User: The target is the DUF424 domain-containing protein from Candidatus Micrarchaeota.

Target sequence: MSLYLKVHENKEGRVIAVCDGDLIGKVLTDGNAHMDLDRYRGFYVGKEVEDGEVKKELTTFSSINMVGKHAVGIALEMGLANKQDVMYIKNIPYIQIYKI

Starting nanobody, numbered sequentially like the target: QVQLQESGGGLVQAGGSLRLSCAASGNIFSYLFMGWYRQAPGKEREFVAGILRVGVSFYADSVKGRFTISRDNAKNTVYLQMNSLKPEDTAVYYCAVNRNPADWDNPSRAYWGQGTQVTVSS

Predicted starting complex, target first:
């Protein structure tokens, strides 16, 4: 149950992307919603990590962008998001969190 | 302040293609949704397509299968590839950004570009 993590450090600050490993390369379509995790693999694929490293990186962020039950579950466990804020595509959860 | 610069509009024959671009700059890092709306003469502005930073995109029924939205997060630029254009696609196309993902379909909570004209002739 691996996770992919990429930290983008730029003018915005720390933009963190986390995706469940088994989702990379998939294209998801659900009504009028679409997600191409093959085309967008470059946003998520930095390094393959365990939960502990994800939790460490999520302590400092400008935004968090997560796809997958495992990735989103970490954010919920850490209290960074509520269940009602989670969005879904083909029953795959995703979230975006930003600091004001 | 957020600045949005649209480009790529023009005149095209029915069945043709255009690619719109919208580059976002300024204090944009809290704007998680970028998208396109359009307004034809005498009609209300309508949603066309949008994309979240996470990579999930949404399409109006009228353009699904013909238009593709994509995003370059490194450049904060969104693209709208418009294929199989029809005269009813004629409109001013506006780029928009929203701060809150829950407002992805709410144009009153967005920053707007100046628009780019797309004209599709018979």
């Amino acid at each position: 149950m691996s996770l992919y993590l990429k930290v983008h450090e730029n003018k915005e600050g720390r933009v963190i992307a986390v995706c469940d490993g088994d989702l990379i390369g998939k294209v998801l379509t659900d009504g009028n919603a679409h997600m191409d995790l093959d085309r967008y693999r470059g946003f998520y694929v930095g390094k393959e990590v365990e939960d502990g490293e994800v939790k460490k990186e999520l302590t400092t962020f400008s935004s968090i962008n997560m796809v997958g039950k495992h990735a989103v579950g970490i954010a919920l466990e850490m209290g960074l998001a509520n269940k009602q804020d989670v969005m879904y595509i083909k029953n795959i959860p995703y979230i975006q969190i930003y600091k004001i | 302040q957020v600045q949005l610069q649209e480009s790529g509009g023009g005149l095209v024959q029915a069945g043709g293609s255009l690619r719109l671009s919208c580059a976002a700059s300024g204090n944009i890092f809290s704007y998680l949704f970028m998208g396109w709306y359009r307004q034809a003469p005498g009609k209300e502005r309508e949603f066309v397509a949008g994309i979240l930073r996470v990579g999930v995109s949404f399409y109006a029924d009228s353009v699904k299968g013909r238009f593709t939205i994509s995003r370059d997060n490194a450049k904060n630029t969104v693209y709208l590839q418009m294929n199989s254009l029809k005269p009813e696609d004629t409109a001013v196309y506006y780029c928009a950004v929203n701060r809150n993902p829950a407002d992805w379909d709410n144009p009153s909570r967005a920053y707007w570009g100046q628009g780019t004209q797309v004209t599709v002739s018979s």

Reply: Every structure and every effect on binding here comes from computer prediction, not measurement.

User: The nanobody's G55, in CDR2, lightly brushes target H34, M35 and Y40. What does G55V do?

Reply: It is predicted to weaken binding sharply, and no reliable bound arrangement emerges. Valine branches right beside the backbone, which may crowd this spot or strain the loop. The starting design stays the parent.

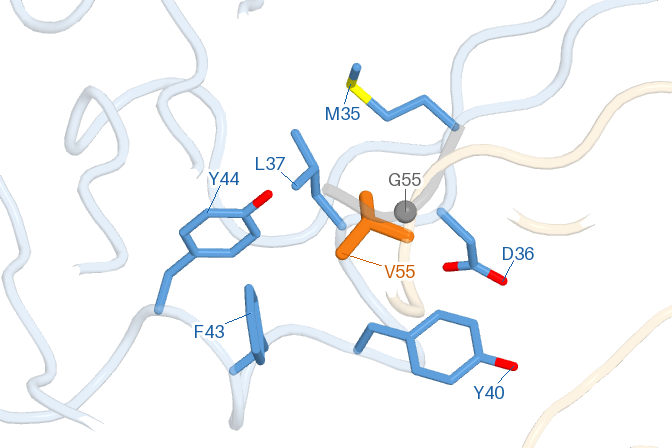
G55V is shown near target M35, D36 and Y40, with the old side chain gray, the new one orange and target residues blue. Throughout, dashed lines are the polar contacts of just the one model drawn; the text follows the consensus of the predictions, so the two can differ.

User: What about G55A at that same glycine?

Reply: Predicted binding is essentially unchanged, so the parent stays. A55 rests on target Y40 and makes a backbone hydrogen bond with target D36. Binder S70 gains a bond to target R39, while binder R53 and N73 lose some packing, so the changes may cancel.

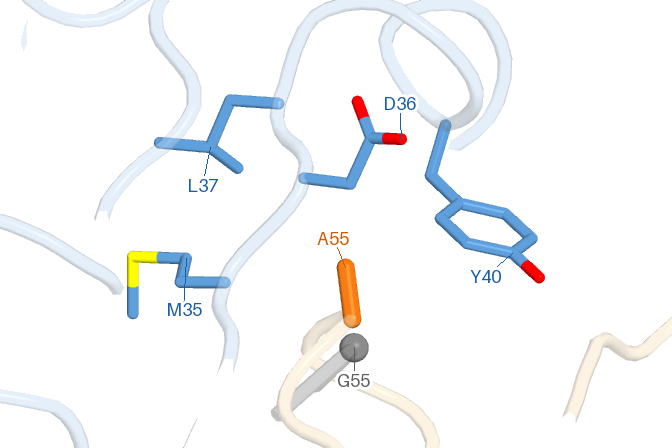
G55A is shown with target M35, D36, L37 and Y40.

User: S57 in CDR2 hydrogen bonds to the backbone of target H34 through both its own backbone and its hydroxyl. How does S57A fare?

Reply: S57A is predicted to strengthen binding and joins the parent. The backbone pairing with H34 survives, suggesting that the hydroxyl is dispensable. Binder R71 now packs on target Y40 and binder N73 leaves target F43, but the contacts do not clearly explain the gain.

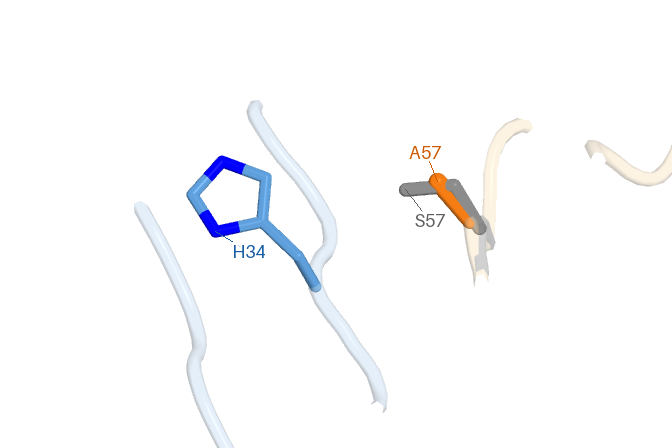
S57A is shown beside target H34.

User: Next are L52H, V54I and Y59V in CDR2. L52 grazes target Y40, M87, Y94 and Q96. V54 packs on target N65, Y94 and Q96, with backbone bonds to Y44 and Q96. Y59 bonds through its backbone to target N32.

Reply: Together they are predicted to weaken binding greatly and are dropped. The complex cannot be modelled with confidence. Disturbing so much of CDR2 may unseat it, though no single mutation can be blamed.

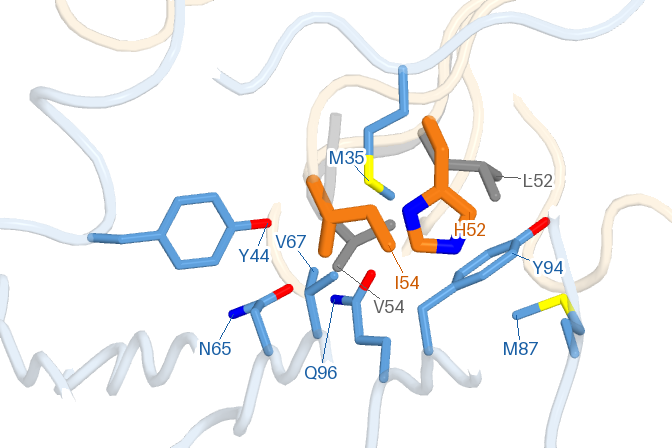
V54I and L52H are shown among target Y44, N65, M87, Y94 and Q96.

User: And L32F, G55A and R99Y? L32 in CDR1 packs on target Q96, G55 skims Y40 and its neighbors, and R99 in CDR3 just reaches target Y98.

Reply: This design is predicted to weaken binding substantially and is set aside. F32 contacts target Q96 and Y98, A55 again meets D36 and Y40, and Y99 adds little. Despite extra packing elsewhere, binder R53 and V54 lose backbone bonds to target Y40 and Y44, and R53 leaves F43. G55A was neutral earlier, so the new aromatics may be displacing CDR2.

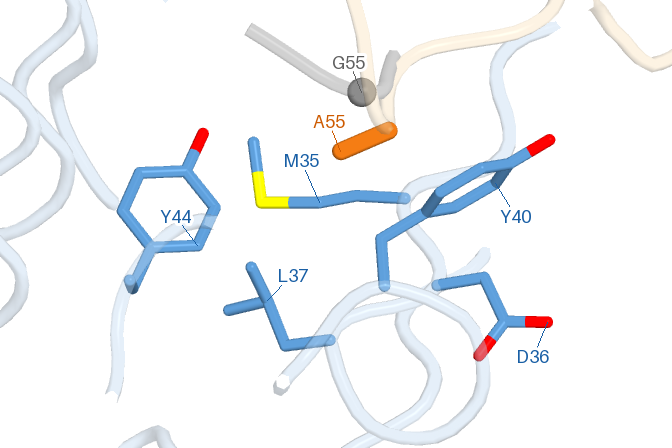
G55A is shown with target M35, D36, Y40 and Y44.

User: Consider L32K, R53N and G55I. L32 lies against target Q96, and G55 makes only glancing contact. R53 in CDR2 forms a salt bridge with target E12, packs on V15 and F43, and hydrogen bonds to S63, Y40 and Q96.

Reply: The set is predicted to weaken binding severely, leaving the parent in place. No dependable docking is found. Isoleucine shares valine's branching, making G55I a suspect, but the shorter N53 or charged K32 could contribute.

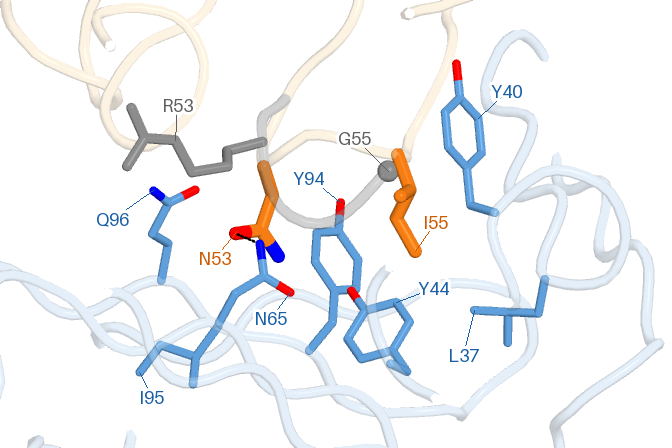
R53N and G55I are shown near target Y40, Y44, N65 and Q96.

User: V54 sits against target N65, Y94 and Q96, its backbone bonded to Y44 and Q96. What happens with V54F alone?

Reply: It is predicted to weaken binding drastically and is not kept. The nanobody's placement becomes uncertain, probably because a broad, rigid ring does not fit this pocket.

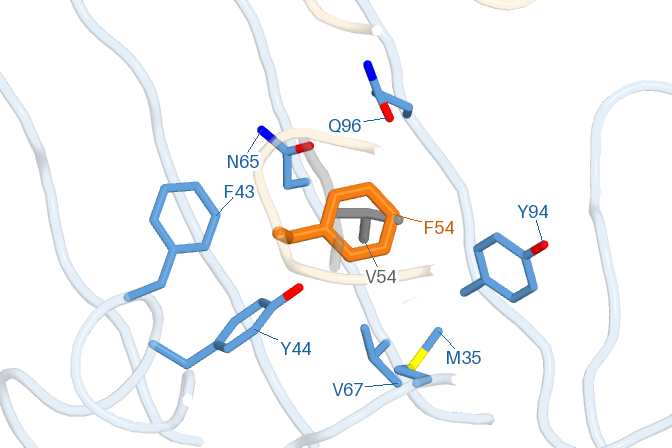
V54F is shown among target F43, Y44, N65, Y94 and Q96.

User: In CDR1, F29 packs on target E12 and S30 on target Y98. How do F29L and S30M do alongside G55A, at the lightly contacting glycine?

Reply: They are predicted to weaken binding, so the parent holds. L29 and M30 keep the same partners, and A55 touches target Y40, whose other contacts reshuffle. The CDR1 pair is the likelier cause, given G55A's earlier neutrality, but the contacts offer no clear reason.

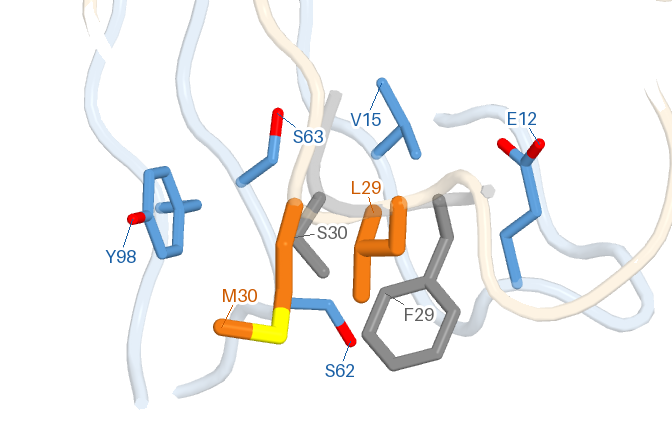
F29L and S30M are shown with target E12, V15 and Y98.

User: What about R53K, V54H and Y59N? R53 reaches target E12, V15, F43 and S63, V54 occupies the pocket by Y94 and Q96, and Y59 pairs with target N32.

Reply: The combination is predicted to weaken binding heavily and is discarded. It yields no trustworthy complex. Histidine puts another ring at 54, echoing V54F, although the other mutations may share responsibility.

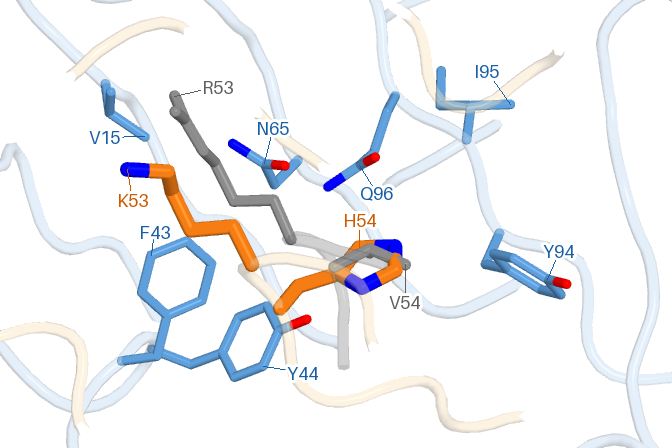
V54H and R53K are shown near target V15, F43, Y44 and Q96.

User: G55 still only skirts target H34, M35 and Y40. What does G55F do?

Reply: It is predicted to leave binding about where it is and is not adopted. F55 packs on target Y40 and F43, while Y40 trades contacts with binder R53 and R71. Since a ring fits, valine's problem is probably shape more than size.

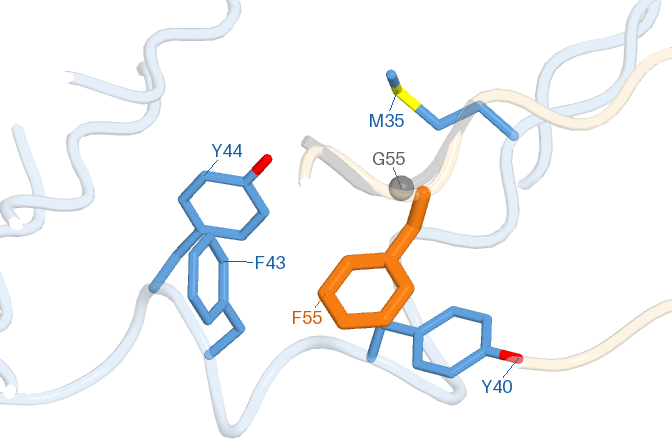
G55F is shown with target M35, Y40, F43 and Y44.

User: Now take L32N, V54M and N100D. L32 leans on target Q96, V54 packs on N65, Y94 and Q96, and N100 in CDR3 has no lasting target contact.

Reply: These are predicted to strengthen binding, and all three enter the parent. Binder N32 hydrogen bonds to target Q96. M54 keeps valine's packing partners and its backbone bond to Y44, and adds F43, though binder positions 53 and 54 lose backbone bonds to Q96. D100 stays clear of the target. An amide partner for glutamine and a flexible pocket filler are both plausible benefits, but neither is isolated.

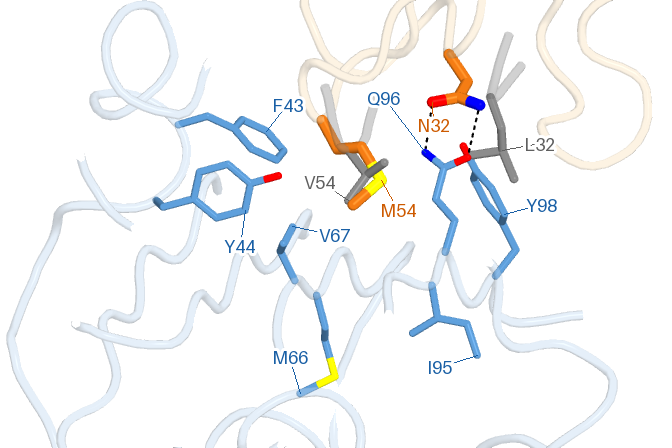
V54M and L32N are shown with target F43, Y44, Q96 and Y98.

User: In this parent, G55 grazes target H34, M35, D36 and Y40. What about G55Y?

Reply: No appreciable change in binding is predicted, and the parent keeps glycine. Y55 lies against target Y40 and F43, but binder I51 and M54 lose their respective contacts with those rings. Tyrosine may simply replace existing packing.

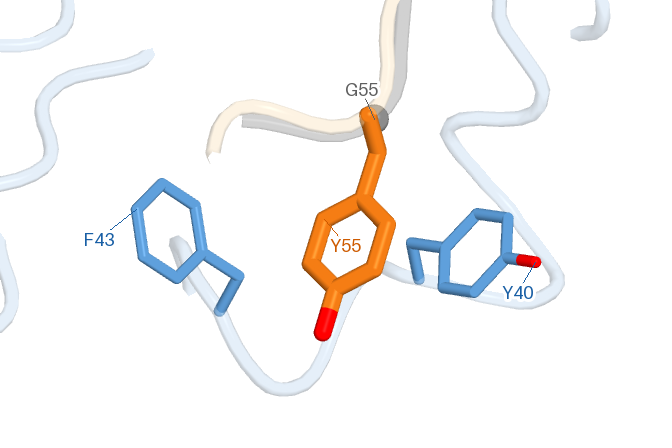
G55Y is shown beside target Y40 and F43.

User: Next are F29Q, F58Y and P101I. F29 now packs on target H8, N10 and V15, F58 in CDR2 on A33, and P101 in CDR3 on Y98.

Reply: They are predicted to weaken binding markedly, and none is retained. Q29 contacts target E12, G13 and V15, Y58 adds a hydrogen bond to Y94, and I101 moves to M87. Binder N32 loses its bond to target Q96. Replacing a rigid proline may rearrange the neighboring loops, but the cause is not isolated.

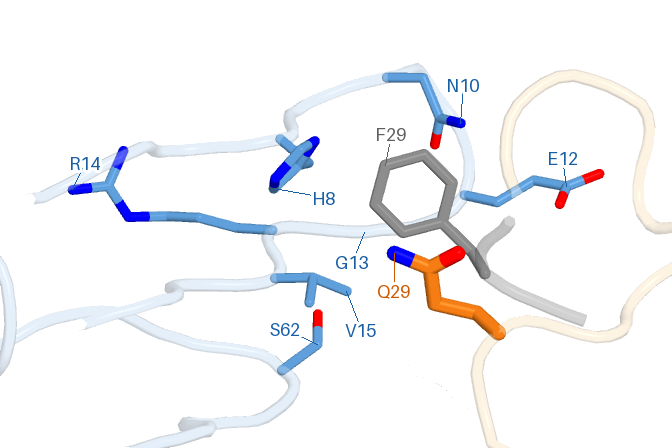
F29Q is shown near target H8, N10, E12, G13 and V15.

User: How about F29S, R53M and G55Y? F29 rests on target H8, N10 and V15, R53 now packs on F43 and bonds to S63, and G55 barely meets Y40.

Reply: This trio is predicted to strengthen binding and becomes the parent. S29 hydrogen bonds to target E12 through side chain and backbone, M53 packs on V15 and F43, and Y55 again takes over packing on Y40 and F43. G55Y alone was neutral on the same parent, so the gain likely involves the hydroxyl meeting a carboxylate, methionine suiting a hydrophobic patch, or both.

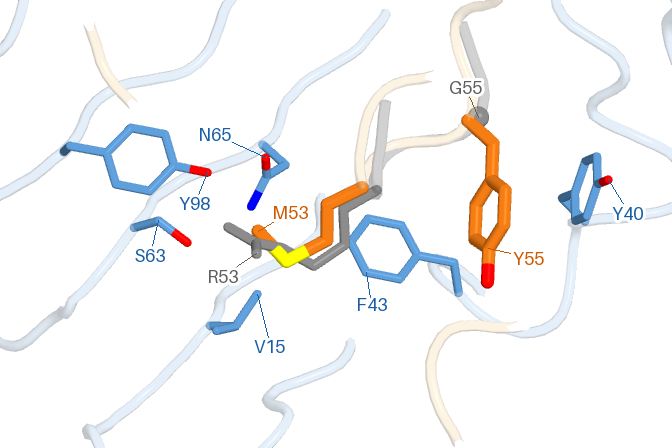
R53M and G55Y are shown with target V15, Y40, F43 and S63.

User: What of I28Y, A57T and P101V? I28 in CDR1 hardly touches target E12, A57 pairs with the backbone of H34, and P101 packs on Y98.

Reply: Binding is predicted to weaken considerably, so the parent stands. Y28 remains peripheral, T57 restores a hydroxyl bond to target H34, and V101 contacts Q96 and Y98. These added contacts do not explain the loss, though the design both replaces the proline and undoes the favorable alanine.

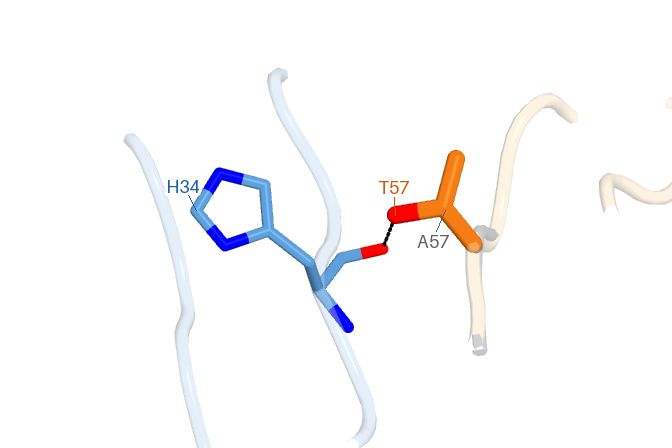
A57T is shown beside target H34.

User: And S29T, Y55W and F58D? S29 bonds to target E12, Y55 packs on Y40 and F43, and F58 covers A33.

Reply: They are predicted to weaken binding steeply and are rejected. No convincing bound structure results. Tryptophan may be too large, aspartate may suit the nonpolar A33 poorly, or threonine may disturb the E12 bonds.

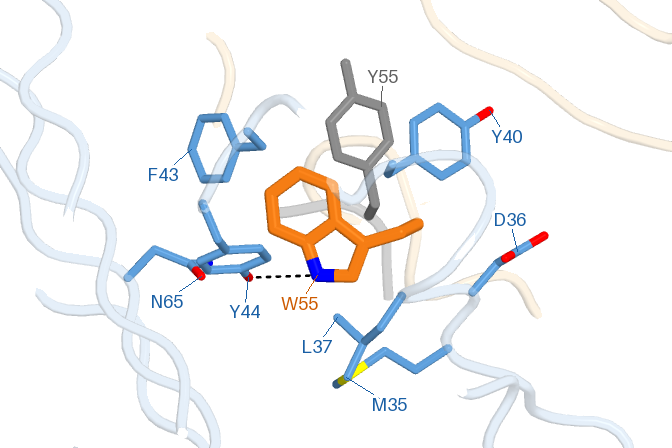
Y55W is shown among target M35, D36, Y40 and F43.

User: Which design is best overall, and what does this target want?

Reply: The best carries F29S, L32N, R53M, V54M, G55Y, S57A and N100D. It is predicted to bind far more strongly than the start, with a confidently modelled interface.

Final sequence: QVQLQESGGGLVQAGGSLRLSCAASGNISSYNFMGWYRQAPGKEREFVAGILMMYVAFYADSVKGRFTISRDNAKNTVYLQMNSLKPEDTAVYYCAVNRDPADWDNPSRAYWGQGTQVTVSS

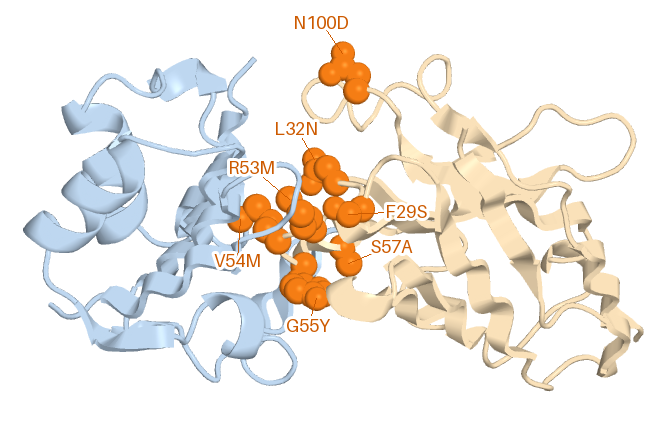
The whole final complex is shown with the target pale blue, the binder pale orange and the changed side chains as orange spheres.

The predictions favor an interface carried by CDR2. Binder A57 and Y59 pair through their backbones with target H34 and N32, and alanine is preferred to serine at 57. Binder V56 packs on target M35 and Y94, and F58 on A33, while framework D61 and K64 bond to target N32.

Flexible hydrophobic side chains appear to suit binder positions 53 and 54, with M53 on target V15 and F43, and M54 against N65, M66, Y94 and Q96. Position 55 accepts glycine, alanine, phenylalanine or tyrosine beside target Y40. In CDR1, the favored designs use small polar residues: S29 for target E12, and N32 for target Q96 and Y98. Binder P101 also packs on Y98. Most of these preferences come from combined mutations, so they remain tentative.

The predictions argue most directly against phenylalanine at 54 and valine at 55. Less certainly, they disfavor histidine at 54, isoleucine or tryptophan at 55, and replacing P101. Extra contacts alone do not reliably improve predicted binding.